The target is a bacterial polymerase nucleotidyl transferase domain-containing protein.

Target sequence: MEYEPIFTEPGFHDIKFEDFENIFVNPFDNPNRRKFLFENFKKLWYKLEKMGADFEIWIDGSFMTEKTEPKDIDMAILHTPEQINRLSSEKKEILKYLFANPQGTKSRCCCDVYFIPNIHPAEMNYWKNWFGYSRNKQPRGIAKLFIHA

Starting nanobody, numbered sequentially along the chain: QVKLEESGGGLVQAGGSLRLSCAASERSIDIHAAAWFRQAPGAEREFVAVIYARFGSAYYADSVKGRFTISRDNAKVTVYLQMNNLKREDTAVYFCAVNENAFAFFLFEFEGYWGQGTQVTVSS

The predicted pose of the binder on its target:
Amino acid sequence: MEYEPIFTEPGFHDIKFEDFENIFVNPFDNPNRRKFLFENFKKLWYKLEKMGADFEIWIDGSFMTEKTEPKDIDMAILHTPEQINRLSSEKKEILKYLFANPQGTKSRCCCDVYFIPNIHPAEMNYWKNWFGYSRNKQPRGIAKLFIHA
Amino acid sequence: QVKLEESGGGLVQAGGSLRLSCAASERSIDIHAAAWFRQAPGAEREFVAVIYARFGSAYYADSVKGRFTISRDNAKVTVYLQMNNLKREDTAVYFCAVNENAFAFFLFEFEGYWGQGTQVTVSS
Repeated sequence: MEYEPIFTEPGFHDIKFEDFENIFVNPFDNPNRRKFLFENFKKLWYKLEKMGADFEIWIDGSFMTEKTEPKDIDMAILHTPEQINRLSSEKKEILKYLFANPQGTKSRCCCDVYFIPNIHPAEMNYWKNWFGYSRNKQPRGIAKLFIHA
Repeated sequence: QVKLEESGGGLVQAGGSLRLSCAASERSIDIHAAAWFRQAPGAEREFVAVIYARFGSAYYADSVKGRFTISRDNAKVTVYLQMNNLKREDTAVYFCAVNENAFAFFLFEFEGYWGQGTQVTVSS
């Protein structure tokens, strides 16, 4: 069963982190699953915020629909390779722990993550198309959030 | 199991050039990214360059930018590293690595198939 999207317009929708809960959690009846997912996303967000690097986060999938109990949050985390390369060994180990094993990340945080270097416009267009359409090739809105170093 | 074979290493004078090659044993492997790493005596292995198969996008370590060029030959499933204006600090064993996984790209840790390495020695 395909659910109605939260955002009717396809493409990117810029979302501030402080608005996230009011958009994706609070409007739902019995929002326990979404609140659980948001608490996990928030933990991930604060870990990324402490890295001292820029991240651009795209969210799609059933979390972006009116589905009351999505299983996980599907996301891409875009990063600048130069900034990642300059991080301390400790911070690099944290990023490895968070993202090197996607199944581990999904199990710990219920986040289904693509960790993607932002190195070329053609690569970014490929991922935009990957995230911007449903399995049935219907255009969908993508939530876009930023972490600035 | 996929085997990678590097070639093209050797002894070269500072300011000279070398071209490394890396060939995969199986042409059916779906390479998503290919990379070169290097390890000098007594040092940890370090990233040199990576090329992504989809659009040929490349990224380089700061120490080699402008001097090294990574490329690939799609027909032969071969990856190259062109090394120009070589310096003594480029002396190392150079390793080729290829990755099939599209989910994560860690330039400090490359998950995939690795070659045995080829020695590059830059003399004064």

Every structure and binding outcome described here is predicted, and none has been measured.

## Trial 1: position 55

Phe55Lys, in the binder's CDR2, weakens predicted binding. The phenyl ring rests against Ala122, Glu123 and Tyr126 on a target helix, and the lysine variant cannot be reliably placed. A flexible, charged chain probably fits this surface less well, even with a glutamate nearby.

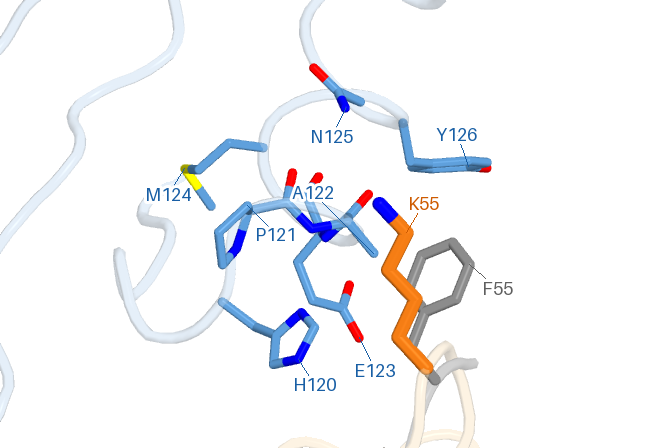
Phe55Lys laid onto the earlier pose near target Ala122, Glu123 and Tyr126, with the old side chain gray, the new one orange and target residues blue. Throughout, dashed lines are the polar contacts of just the one model drawn; the discussion ignores those that don't recur across predictions.

## Trial 2: position 106

With Phe106Val in CDR3, predicted binding is weaker. The phenylalanine sits among target Leu95, Lys96, Phe99, Ala100 and Phe115, a largely hydrophobic site between helix and strand. The variant's pose is uncertain, but valine is likely too short to fill that space.

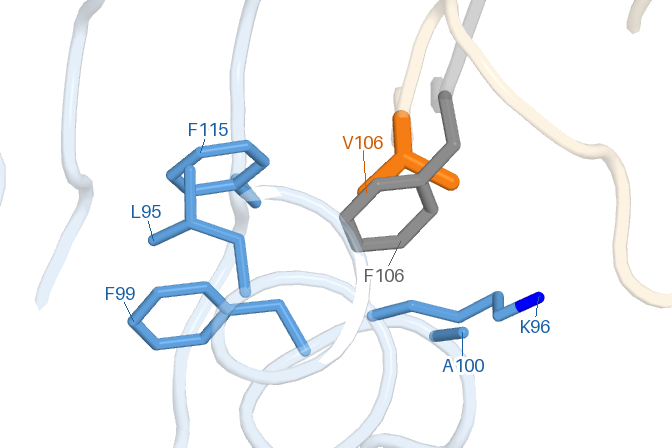
Phe106Val with target Leu95, Lys96, Phe99, Ala100 and Phe115.

## Trial 3: position 105

Phe105Leu, also in CDR3, gives stronger predicted binding. Leucine keeps the contact with target Pro117 and adds a main-chain hydrogen bond to Phe115. The smaller side chain may let the loop settle closer to the target strand. The substitution joins the parent sequence, the best design so far and the basis for each new comparison.

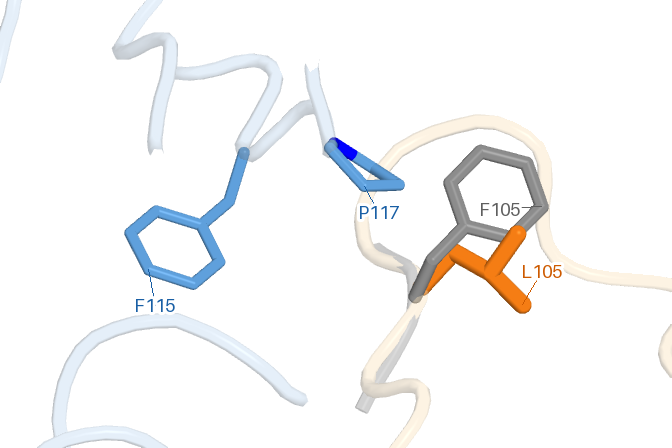
Phe105Leu beside target Phe115 and Pro117.

## Trial 4: position 108

Predicted binding falls with Phe108Leu in CDR3. The parent's ring lies against Ile84, Lys92 and Lys96 in the target's helices, while the variant has no dependable pose. A broad aromatic face may suit the isoleucine and the lysines' hydrocarbon stems better than leucine does.

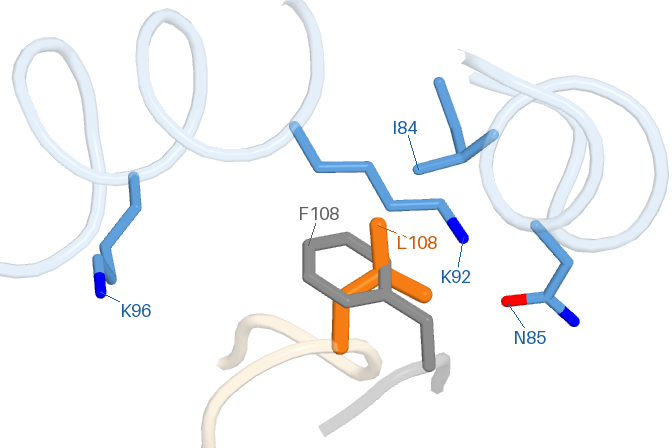
Phe108Leu with target Ile84, Lys92 and Lys96.

## Trial 5: position 52

Tyr52Phe in CDR2 leaves predicted binding about the same. Either ring contacts target Ile119 and Glu123, so the hydroxyl appears dispensable. Binder Ser57 gains a hydrogen bond to Glu123 without evident benefit, and the parent sequence keeps tyrosine.

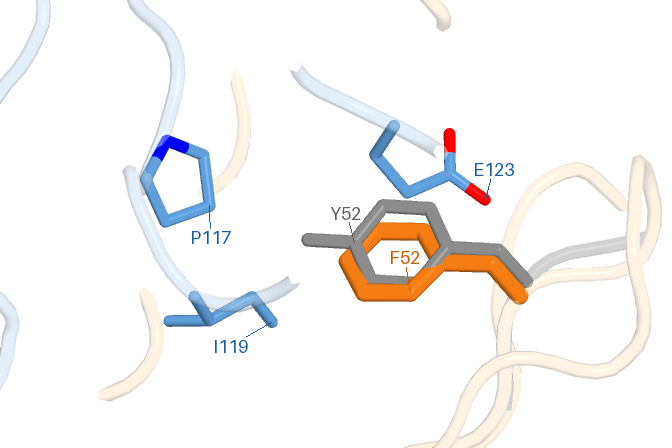
Tyr52Phe near target Pro117, Ile119 and Glu123.

## Trial 6: position 57

Ser57Arg makes predicted binding much weaker. This CDR2 serine tucks against His120 in a target loop, and with arginine the complex is no longer modelled with confidence. There is probably too little room for a long, charged side chain.

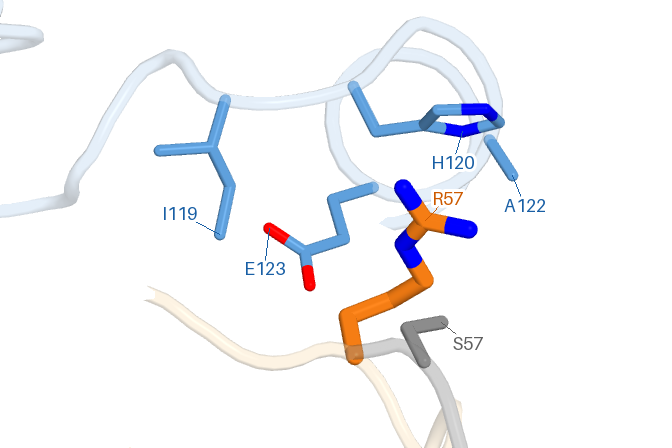
Ser57Arg near target Ile119, His120 and Glu123.

## Trial 7: position 59

Tyr59Thr in CDR2 brings a large drop in predicted binding. Tyrosine touches target Pro81, Glu82 and Ile119 and hydrogen-bonds to Glu82. No reliable pose emerges for threonine, which retains a hydroxyl but presumably lacks the reach to bridge helix and loop.

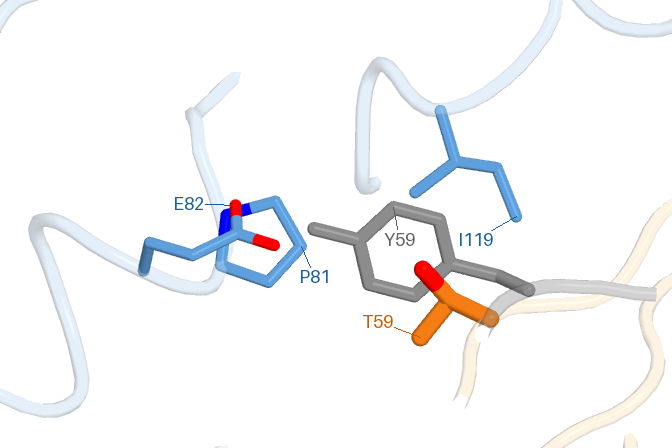
Tyr59Thr with target Pro81, Glu82 and Ile119.

## Trial 8: position 50

For Val50Tyr in CDR2, predicted binding is far weaker. Valine only grazes target Ile119, which might look like room to grow. Yet the tyrosine variant's placement is uncertain, suggesting that the ring crowds either the target or neighbouring binder residues.

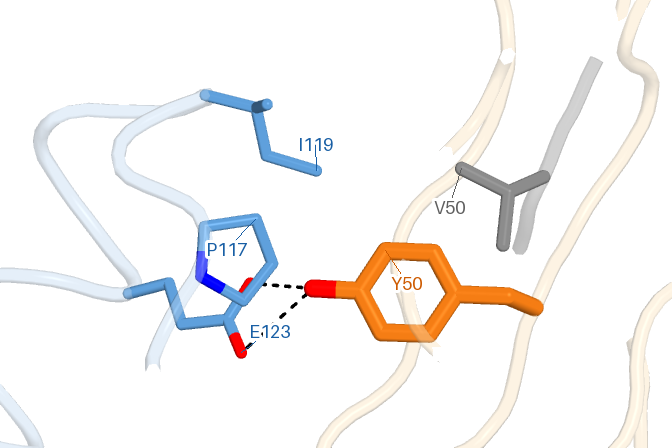
Val50Tyr near target Pro117, Ile119 and Glu123.

## Trial 9: position 101

Asn101Leu in CDR3 sharply weakens predicted binding. Asparagine hydrogen-bonds to the backbone of target Ala100, and the leucine variant finds no convincing pose. The two side chains are similar in size, so the missing amide is the likely cause.

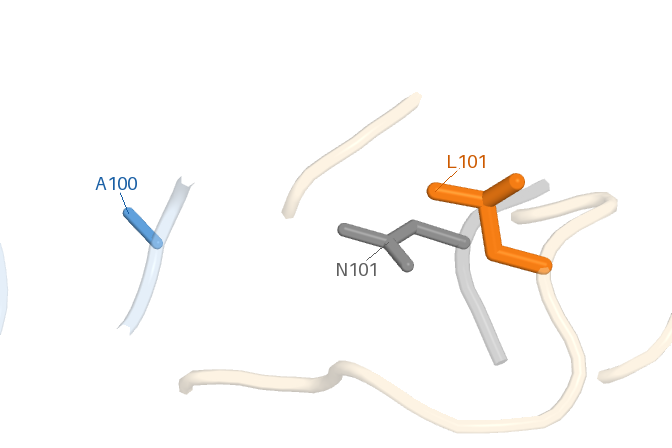
Asn101Leu beside target Ala100.

## Trial 10: position 55

Predicted binding is weaker with Phe55Trp. The parent's contacts with target Ala122, Glu123 and Tyr126 give way to an uncertain pose. Taken with the lysine result, this suggests that the site prefers the particular size and shape of a phenyl ring.

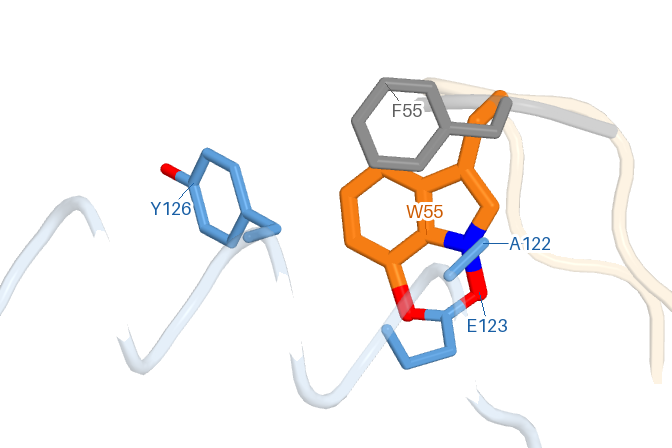
Phe55Trp with target Ala122, Glu123 and Tyr126.

## Trial 11: position 103

Phe103Lys in CDR3 strengthens predicted binding. Lysine preserves phenylalanine's contacts with target Pro102 and Tyr114 and its main-chain hydrogen bond to Phe115, while adding a salt bridge to Asp112. Its hydrocarbon stem apparently stands in for the ring as its tip reaches the acid. Lys103 enters the parent sequence alongside Leu105.

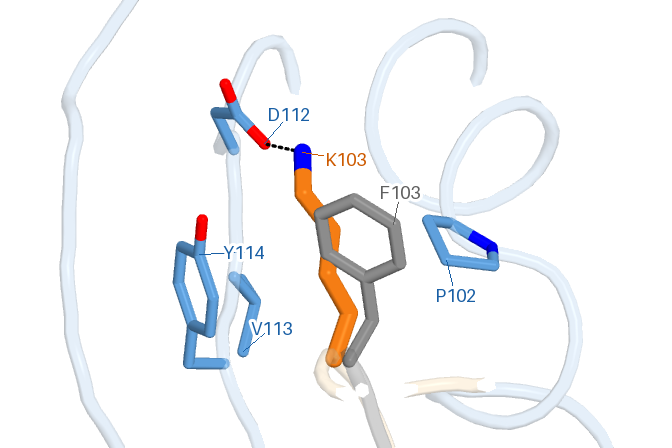
Phe103Lys with target Pro102, Asp112 and Tyr114.

## Trial 12: position 111

Glu111Tyr in CDR3 lowers predicted binding. Glutamate leans on target Ala100, whereas tyrosine makes no lasting contact. Binder Phe106 and Phe108 lose Lys96 as Phe110 picks it up, and Tyr52 shifts from Glu123 to Pro117. The substitution seems to reseat the binder less favorably.

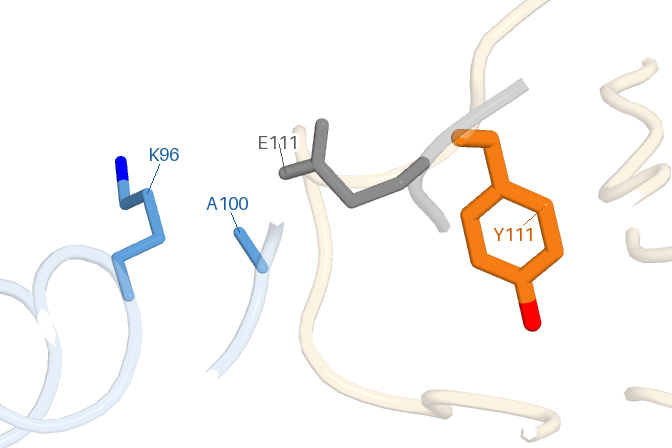
Glu111Tyr near target Lys96 and Ala100.

## Trial 13: position 104

With Ala104Leu in CDR3, predicted binding becomes much weaker. Alanine just brushes target Phe99, Ala100 and Phe115, and leucine holds no stable contact. Binder Leu105 loses its main-chain bond to Phe115, while Phe108 parts from Lys96 and Glu111 from Ala100. The added bulk probably displaces the loop.

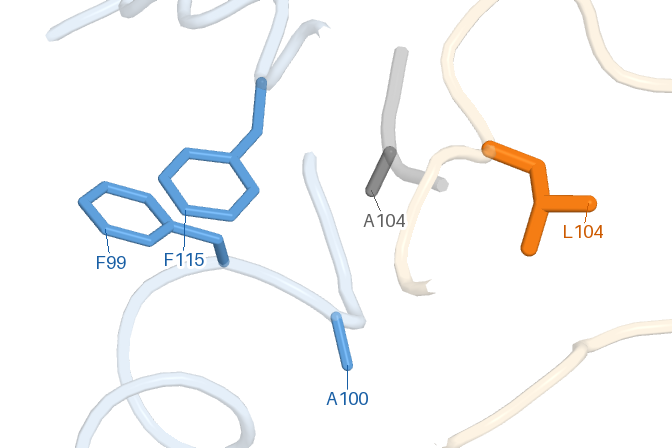
Ala104Leu near target Phe99, Ala100 and Phe115.

## Trial 14: position 29

Ile29Asp, in CDR1, gives stronger predicted binding. Neither residue steadily touches the target, and the only new pairing brings binder Asp62 near the like-charged target Glu82. The contacts therefore do not explain the gain. Asp29 is carried forward in the parent sequence.

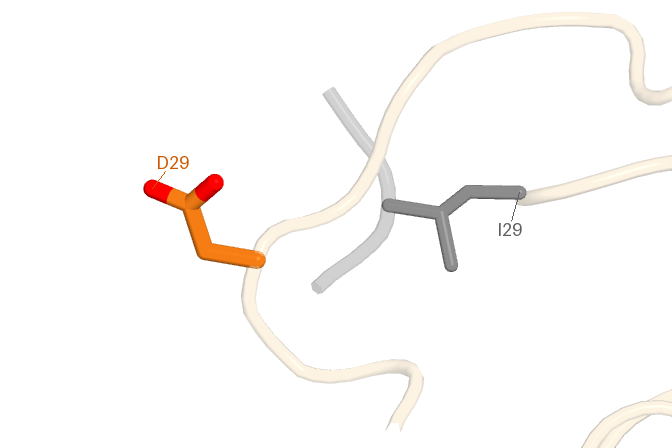
Ile29Asp, with the old binder laid onto the new pose and no target residue close enough to draw.

## Trial 15: position 107

Leu107Tyr in CDR3 leaves predicted binding far weaker. Leucine spans target Pro81 and Pro117. Tyrosine keeps Pro81 but trades Pro117 for Ile84 and Asn85, hydrogen-bonding to the latter, and binder Tyr52 loses Glu123. The new polar bonding apparently cannot make up for the lost fit against the strand.

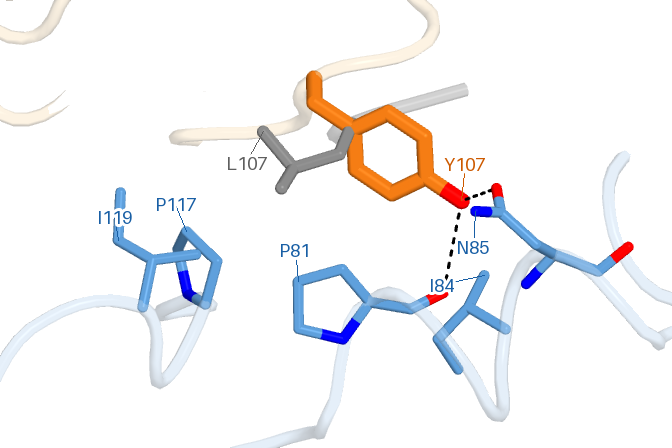
Leu107Tyr with target Pro81, Ile84, Asn85 and Pro117.

## Trial 16: position 57

Predicted binding is essentially unchanged by Ser57Ala. Alanine meets target His120 as serine does, although binder Tyr59 loses its contact with Pro81. Set beside the arginine result, this suggests that small size matters more than the hydroxyl. Serine stays in the parent sequence.

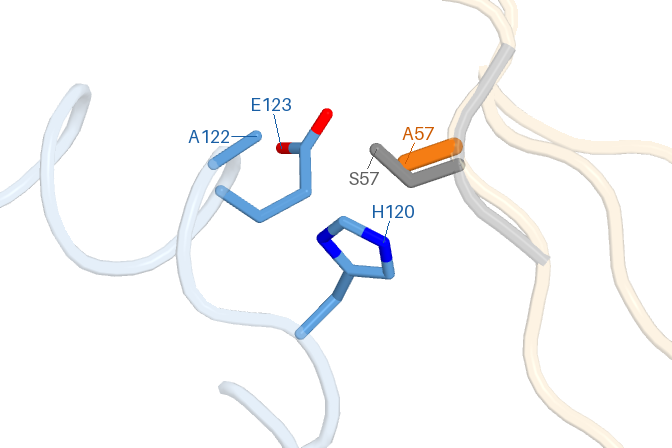
Ser57Ala near target His120, Ala122 and Glu123.

## Trial 17: position 108

Phe108Leu, now in a parent sequence that also carries Lys103 and Asp29, makes predicted binding much weaker. Leucine still touches target Ile84, Lys92 and Lys96. However, binder Asn101 and Leu105 lose their hydrogen bonds to Ala100 and Phe115, and Phe106 loses Phe99. The ring may help position the whole loop as well as cover its own patch.

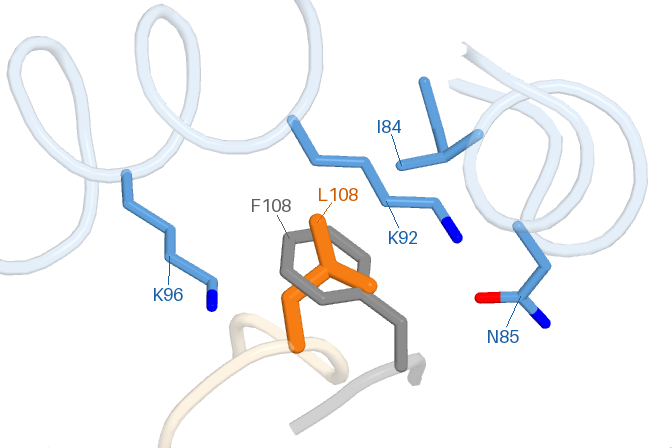
Phe108Leu with target Ile84, Asn85, Lys92 and Lys96.

## Trial 18: position 101

Asn101Thr causes a steep fall in predicted binding. The hydrogen bond to the backbone of target Ala100 disappears, and threonine makes no persistent contact. Binder Ala102 and Ala104 gain contacts with Trp127 and Ala100, respectively, without compensating. As with leucine, the likely deficit is the amide's reach and hydrogen-bonding geometry.

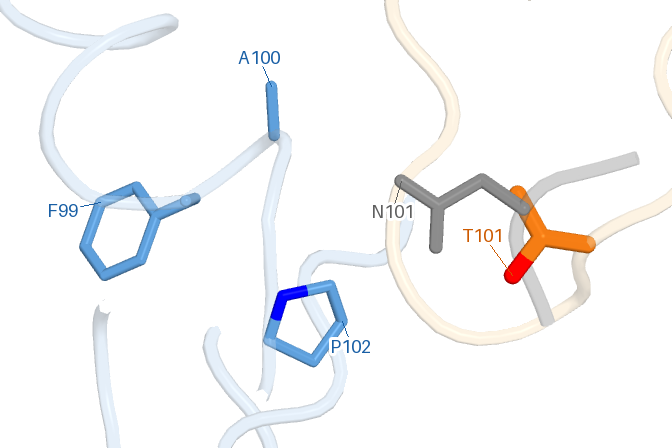
Asn101Thr near target Phe99, Ala100 and Pro102.

## What the target wants

The best design is Ile29Asp/Phe103Lys/Phe105Leu, with much stronger predicted binding than the starting nanobody and a confidently modelled interface.

Final sequence: QVKLEESGGGLVQAGGSLRLSCAASERSDDIHAAAWFRQAPGAEREFVAVIYARFGSAYYADSVKGRFTISRDNAKVTVYLQMNNLKREDTAVYFCAVNENAKALFLFEFEGYWGQGTQVTVSS

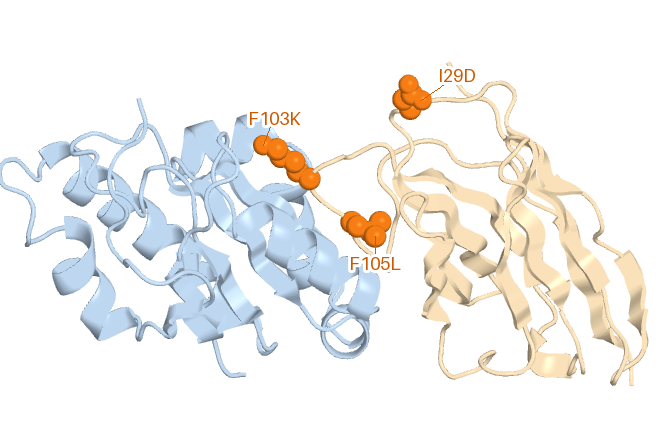
The final complex, with the target pale blue, the binder pale orange and the side chains that differ from the start as orange spheres.

The predictions favor a CDR3 that hydrogen-bonds along the target strand at Phe115 through the main chain of binder residues 103 and 105. Lysine at 103 adds a charge partner for target Asp112, and leucines at 105 and 107 fit against Pro117. Phenylalanines at 106 and 108 cover the hydrophobic surface around target Ile84, Leu95, Phe99 and the neighbouring lysine stems. Binder Asn101 supplies an amide for the Ala100 backbone, and glutamate is preferred to tyrosine at 111.

In CDR2, the models favor phenylalanine at 55 against target Ala122 and Tyr126, tyrosine at 59 reaching Glu82, and either ring at 52. Binder Arg54 with target Glu123, and binder Glu109 with target Lys96, form salt bridges that are not tested by substitution. Aspartate at binder position 29 is favored for reasons that remain unclear.

The predictions argue against adding bulk at binder positions 50, 57, 104 and 107, and against shrinking the aromatics at 59, 106 and 108. On this target, a light contact need not mean spare room, and a new hydrogen bond seems to help only when the surrounding fit survives.